The target was the lysozyme inhibitor LprI-like N-terminal domain-containing protein of Chromobacterium alticapitis, possibly just one domain of it.

Target sequence: MRWPGMGKLGWIGMAGGWLMAASSVLAGPEQPEYQCGQQYRTTQDISDCLGKVVDNLELELTRYLEAAQRRIDRENDKKPDLQGEQAAWRQCVSAHCGDAYDYWRDGSIPYIEAPLCSIRLARERTHHIWEAFLTYPDSTPPLLPEPQL

Its site was a largely helical surface bordered by loops, and the starting binder was a 93-residue helical minibinder.

Starting sequence: DEEREELRKKILEIYDKYEEKYKEEIEKSKNKKKVRYKMYDKVLNESLEKMDELGVPIKDQGQFNLNFLTLVIKNVDGKISREEFKEFLDEVI

Predicted starting complex, target first:
């Protein structure tokens, strides 16, 4: 877990001005969700901006899925078919991240929590697809770069 | 600098006010996280109002908003200790 992967311990140990490690709980300037706080002040506008980040991450995931499916098609008699797996994943994300929003419906926090949930899961999914299908067990370079978590 | 330190102090006073105001409700609640979310929503909104009054740039207000809510979401049961909040203010203000 990249951003919350250090949890409270990593956050506490890093908060004293140690901004160089990936263990910070704050989004870094290189991540697109950081720009949402740079451009907008209201929770609604920030939430809308985060939704666009989700959309772009899903496009990137699609690119990795298509590359993975092409490799599968070349090396295995078109098995597995990643379209069905992706449909199941989308339903899981919708349920999981939607449940977080529905549980807290009041106030500002759910409008940020839901899209941040989707962002995290999309990055994790893309990395899983890369690791499972776009790498080799030896030193052969991967078919696509390791996606950022 | 002195202006940033004064802003940190004002925001910490807002945090302390709402921690005291919600203390009993949190202690009695079966869902402490939900009550804390209500409390931190008040801290956020009053802090943003103060920043806007003082002419703090929009980007700094937005960063405070996003980063504070992210901190609340990531913490166990949504709890931000006073020490954690002070460290947060030093980092973002």
């Amino acid at each position: 877990m990249r951003w919350p992967g250090m949890g409270k311990l990593g956050w506490i140990g890093m908060a004293g001005g140690w901004l160089m490690a990936a263990s910070s709980v704050l989004a870094g300037p290189e991540q697109p969700e950081y720009q949402c706080g740079q451009q907008y002040r209201t929770t609604q506008d920030i939430s809308d901006c985060l939704g666009k980040v989700v959309d772009n991450l899903e496009l990137e995931l699609t690119r990795y899925l298509e590359a993975a499916q092409r490799r599968i098609d070349r090396e295995n008699d078109k098995k597995p078919d990643l379209q069905g797996e992706q449909a199941a994943w989308r339903q899981c994300v919708s349920a999981h991240c939607g449940d977080a929003y529905d549980y807290w419906r009041d106030g500002s926090i759910p409008y940020i929590e839901a899209p941040l949930c989707s962002i995290r899961l999309a990055r994790e999914r893309t990395h899983h697809i890369w690791e499972a299908f776009l790498t080799y067990p030896d030193s052969t370079p991967p078919l696509l770069p390791e996606p950022q978590l | 600098d002195e202006e940033r330190e004064e802003l940190r102090k004002k925001i910490l006073e807002i945090y302390d006010k709402y921690e005291e105001k919600y203390k009993e409700e949190i202690e009695k609640s079966k869902n402490k996280k939900k009550v804390r979310y209500k409390m931190y929503d008040k801290v956020l909104n009053e802090s943003l109002e103060k920043m806007d009054e003082l002419g703090v740039p929009i980007k700094d207000q937005g960063q405070f908003n996003l980063n504070f809510l992210t901190l609340v979401i990531k913490n166990v049961d949504g709890k931000i200790s006073r020490e954690e909040f002070k460290e947060f203010l030093d980092e973002v203000i």

The binder's third helix lay along target Tyr34, Gly37, Gln38, Arg41, Thr43 and Ile46 and reached Ile109 and Ile112, while its second helix met the stretch from Trp104 to Ile109. All structures were predicted, and each effect below came from a computed interface score, with no experiment to confirm it. Mutations always refer to the binder, and each design was built on and compared with the template, the best design up to that point.

The first design combined G62D and E84D. Gly62 grazed target Gly37, Tyr40, Arg41 and Ile46, while Glu84 had no steady contact. Predicted affinity fell sharply, and no reliable pose emerged. A plausible reading was that the space around the glycine could not take a charged side chain.

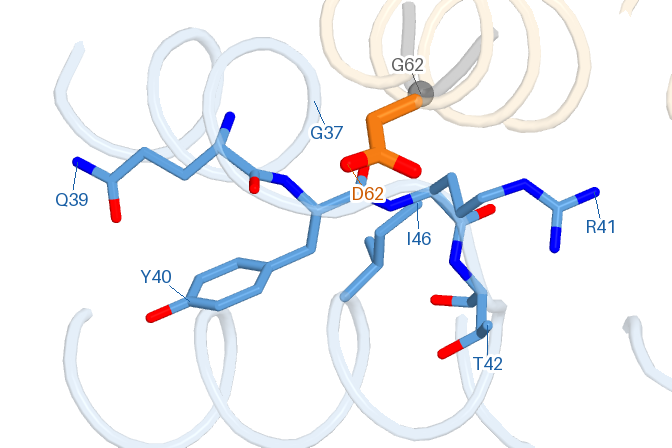
G62D overlaid on the template's pose near target Gly37, Tyr40, Arg41 and Ile46, with the old side chain gray, the new one orange and target residues blue. The close-ups each come from a single predicted structure, whose polar contacts are dashed; the text counts only contacts that most of the models share.

I58E and Q61L changed two residues resting against target Arg41, to which Gln61 also hydrogen-bonded. The design scored level with the template and was set aside. In a shifted pose, Leu61 still leaned on Arg41, and binder Glu58 and Asp52 formed salt bridges with it. Charge pairing may have compensated for the lost hydrogen bond.

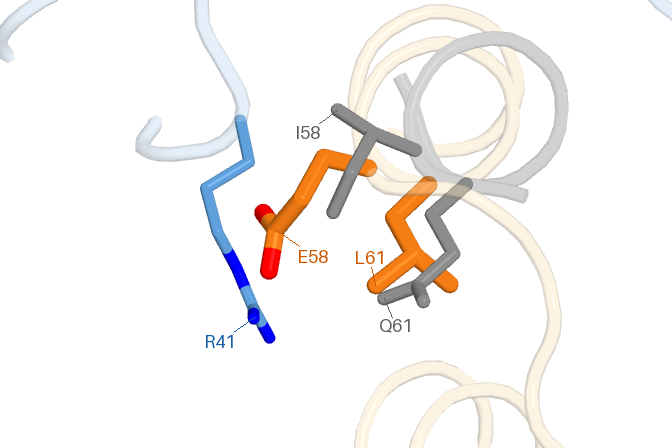
I58E and Q61L at target Arg41, with the old binder laid onto the new pose.

E84D came next with V92T, both at fourth-helix positions lacking steady target contact. The modelled interaction was essentially unchanged, so the template stayed. Thr92 only brushed target Pro4. Since E84D was tolerated here, G62D was the likely cause of the earlier drop.

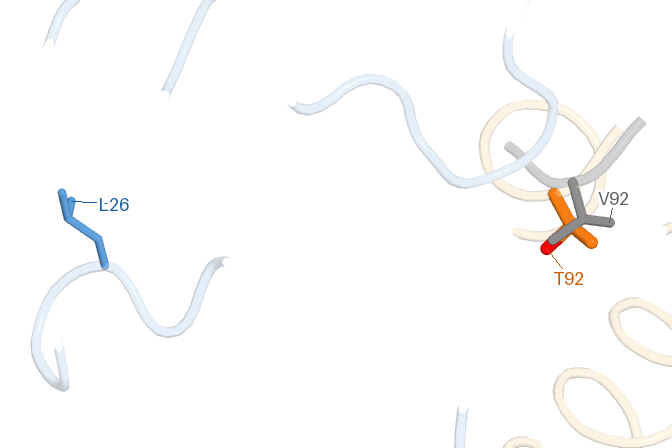
V92T, shown with target Leu26.

K59L and T70V replaced a lysine lying against target Gln38 and a threonine against target Trp3. This design was inferior by the score and could not be placed with confidence. Both mutations removed polar groups, but without a dependable structure the cause remained open.

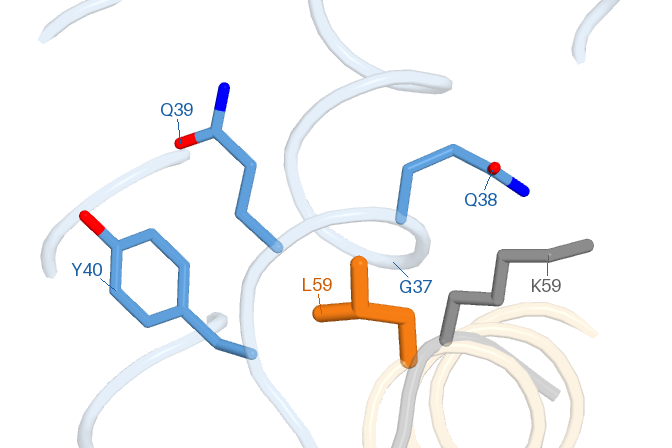
K59L overlaid on the template's pose beside target Gly37 to Tyr40.

In the design with D52Q and L69H, the original Asp52 had skimmed target Arg41, and Leu69 had nestled against Ser108, Ile109 and Ile112. Predicted affinity rose, and this became the template. His69 kept those neighbors and added a hydrogen bond to Ser108, while Gln52 stayed marginal. The pose shifted too, giving binder Lys34 a salt bridge to target Asp106. A ring able both to pack and to hydrogen-bond plausibly suited this mixed surface, though neither mutation was tested alone.

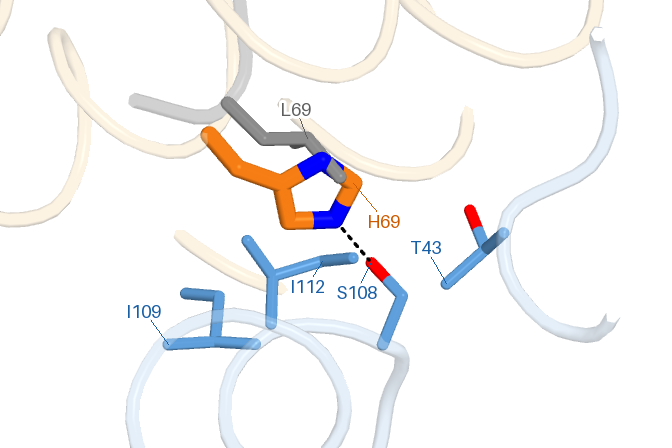
L69H among target Thr43, Ser108, Ile109 and Ile112.

Q52V and I58W altered the glutamine at the fringe of target Arg41 and the isoleucine against Tyr40 and Arg41. The result scored below the template. Val52 lost touch with the target, and Trp58 met only Arg41. As the binder moved, its Asp41 lost a hydrogen bond to target Ser108, and its Gln61 lost one to Arg41. The bulky indole may have displaced these partners.

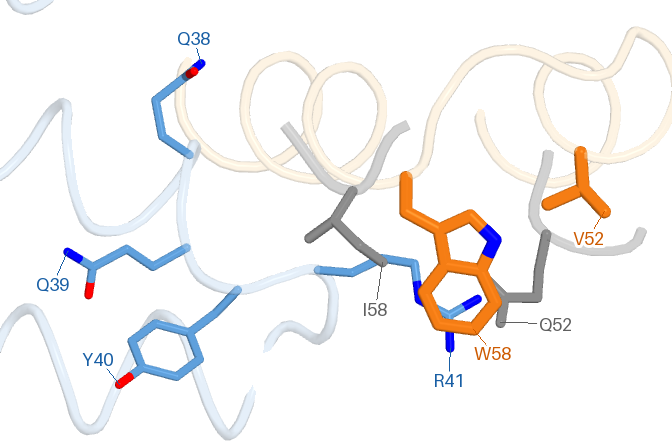
I58W and Q52V near target Gln38 to Arg41.

L66R was paired with E91V. Leu66 lightly touched target Glu33, Gly37, Ile46, Leu50, Ile112 and Leu116, whereas Glu91 had no steady partner. The design was predicted to bind far more weakly, and its pose was uncertain. Forcing a long, charged side chain into a mostly hydrophobic hollow seemed the likelier problem.

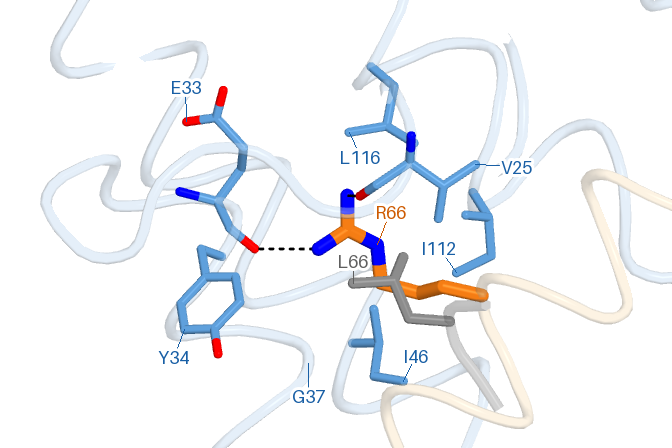
L66R with target Glu33, Tyr34, Gly37, Ile46, Ile112 and Leu116.

K59R and K74R exchanged lysines for arginines, the first against target Gln38 and the second by now without steady contact. The score hardly moved, and neither was kept. Arg59 still lay on Gln38, and Arg74 reached target Val25. Preserving charge and a long side chain probably preserved their roles.

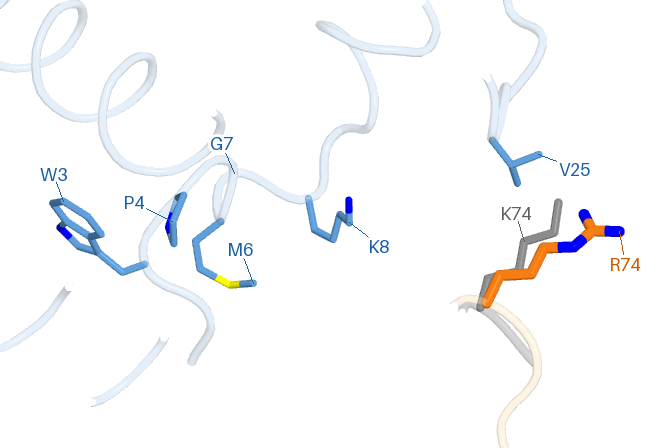
K74R near target Trp3, Pro4 and Val25.

L54F and L66F enlarged one leucine with no steady target contact and another sitting loosely in the hollow by target Ile46. The modelled interaction got weaker. Phe54 made no contact, while Phe66 pressed on target Glu33, Tyr34, Leu50 and Leu116. The pose shifted, and binder Gln63 no longer packed against target Gly37. The ring may have been too large, a reminder that closer packing at one position can loosen another.

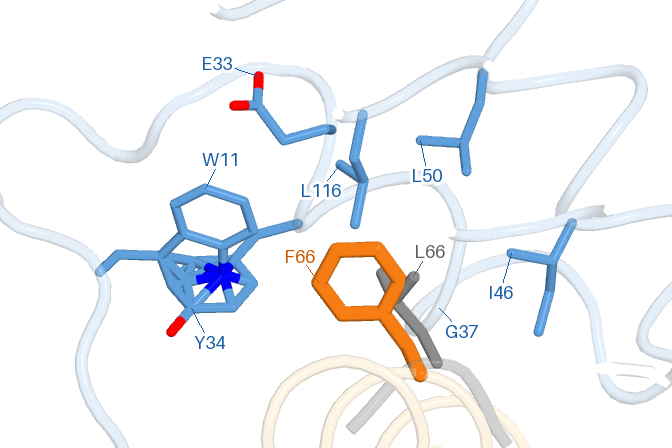
L66F among target Glu33, Tyr34, Leu50 and Leu116.

D41E and E84K changed the aspartate hydrogen-bonded to both the backbone and side chain of target Ser108, along with the non-contacting Glu84. Predicted affinity held steady, leaving the template in place. Glu41 kept the backbone bond and lay against Gly107, so a longer acid was apparently an adequate substitute.

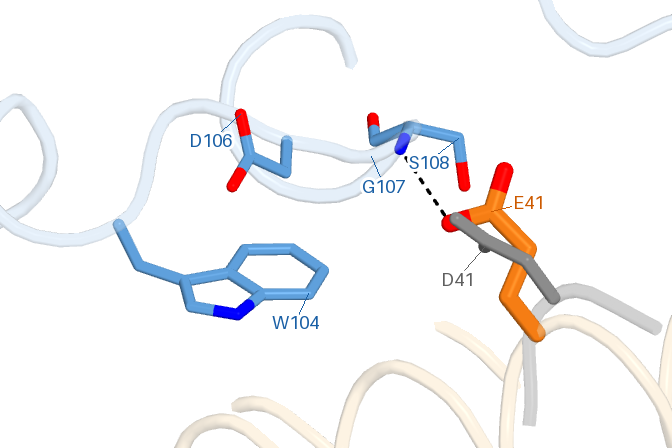
D41E beside target Gly107 and Ser108.

Y37S and L71F followed. Tyr37 had rested on target Trp104 and Ile109, and Leu71 had no steady contact. The design was superior by the score and became the template. Ser37 only grazed target Asp106 and Ile109, and Phe71 brushed Val25. Elsewhere, binder Lys33 gained a hydrogen bond to the backbone of target Tyr103, and binder Gln63 traded its bond to the Tyr34 backbone for one to Gln38. Removing the large ring perhaps let the second helix settle, although L71F may have contributed.

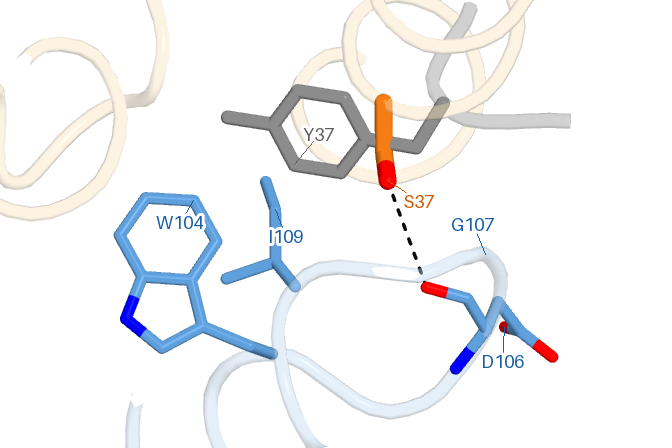
Y37S near target Trp104, Asp106 and Ile109.

D41N and Q52W replaced the aspartate holding target Gly107 and Ser108 and the glutamine skimming Arg41. Predicted affinity fell. Trp52 now lay against Arg41, but Asn41 bonded only to the side chain of Ser108. A neutral amide may have been a poorer partner for that backbone than either acid, though the tryptophan could share responsibility.

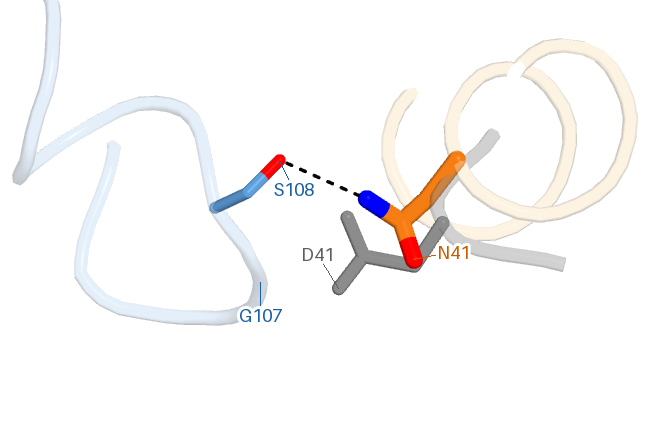
D41N beside target Gly107 and Ser108.

D41Y revisited that aspartate together with Q63E, whose glutamine lay on target Tyr34 and Gly37 and hydrogen-bonded to Gly37 and Gln38. The design scored far below the template. Tyr41 covered Gly107 and Ser108 without hydrogen-bonding to them, while Glu63 kept its bonds but lost the packing on Tyr34 and Gly37. Both the missing acid at 41 and the new charge at 63 could have been costly.

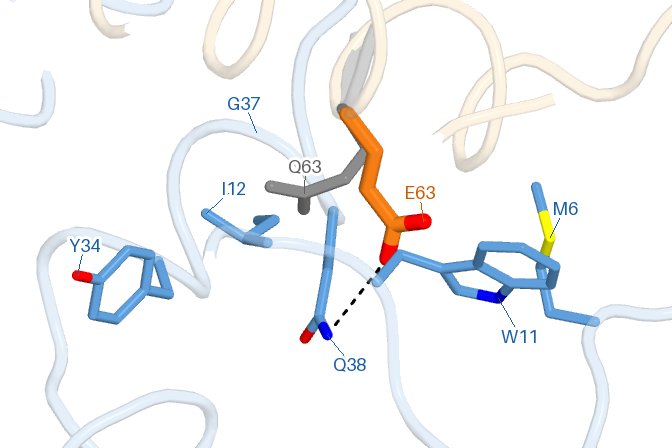
Q63E with target Tyr34, Gly37 and Gln38.

E3N and L54A changed two residues with no steady hold on the target. The modelled interaction was about as strong as before, and the template was retained. Neither replacement made contact, as expected of positions outside the interface.

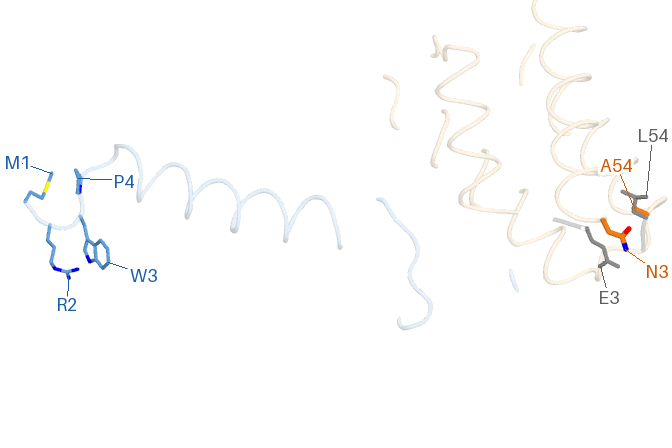
E3N and L54A, shown with target Met1 to Pro4.

L48F and D60E involved a leucine just touching target Arg41 and an aspartate with no steady partner. This design was predicted to bind more weakly. Phe48 packed against Arg41 and Glu60 hydrogen-bonded to target Trp3, but binder Gln61 lost its bond to Arg41. As with the tryptophans at 52 and 58, an aromatic ring may have crowded that arginine.

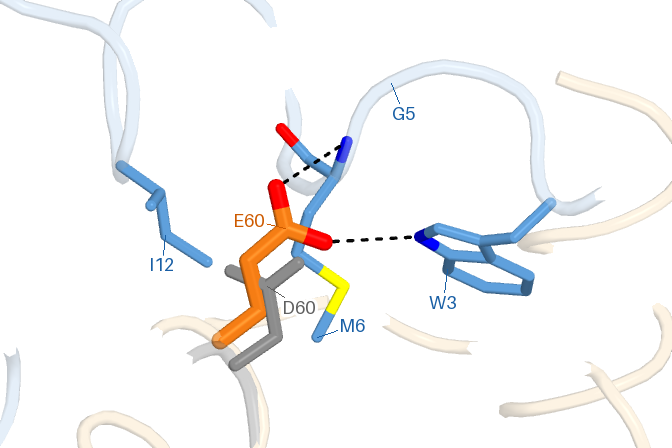
D60E near target Trp3, Gly5, Met6 and Ile12.

K34R and V76A changed the lysine salt-bridged to target Asp106 and a loop valine that lay on Tyr103 and hydrogen-bonded to it through its own backbone. The modelled interaction got stronger, and both mutations were kept. Arg34 preserved the salt bridge despite approaching the like-charged target Arg105, and Ala76 preserved the Tyr103 contacts. With so little changed, the contacts did not explain the gain.

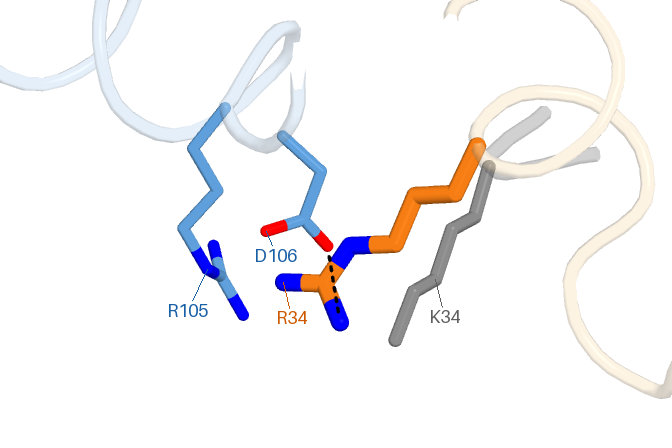
K34R beside target Arg105 and Asp106.

That design was the best overall, carrying K34R, Y37S, D52Q, L69H, L71F and V76A. It scored far above the start, and its interface was predicted with confidence.

Final sequence: DEEREELRKKILEIYDKYEEKYKEEIEKSKNKKRVRSKMYDKVLNESLEKMQELGVPIKDQGQFNLNFHTFVIKNADGKISREEFKEFLDEVI

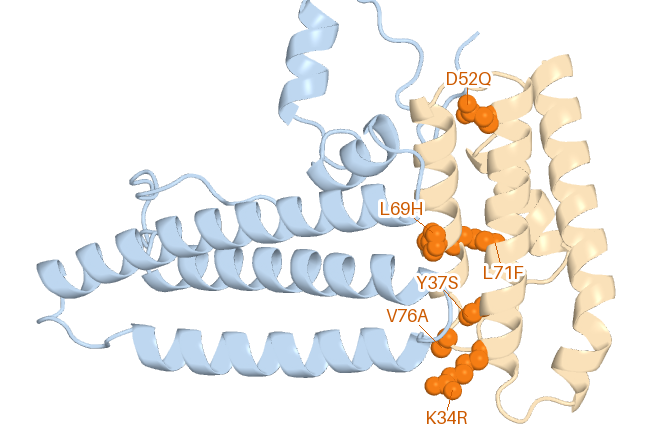
The final complex, with the target pale blue, the binder pale orange and the mutated side chains as orange spheres.

Bearing in mind that mutations came in pairs, the predictions favored a third helix combining hydrogen bonds with modestly sized packing residues. Binder Gln61 and Asn65 engaged target Arg41 and Thr43, Gln63 held Gly37 and Gln38, and Ile58 and Lys59 lay alongside. Glycine suited position 62 and leucine position 66. His69 bonded to target Ser108 and, with Val72 and Ile73, covered the hydrophobic patch around Ile109.

On the second helix, the predictions favored an acid at 41 for the backbone of target Ser108, a positive residue at 34 for Asp106, and Lys33 against Tyr103 and Trp104, with Ala76 in a nearby binder loop also meeting Tyr103. A small residue sufficed at 37. The changes to avoid, by these predictions, were new charges at 62, 66 and possibly 63, a large ring at 66, loss of the acid at 41, hydrophobic replacements at 59 and 70 together, and bulky aromatics around target Arg41.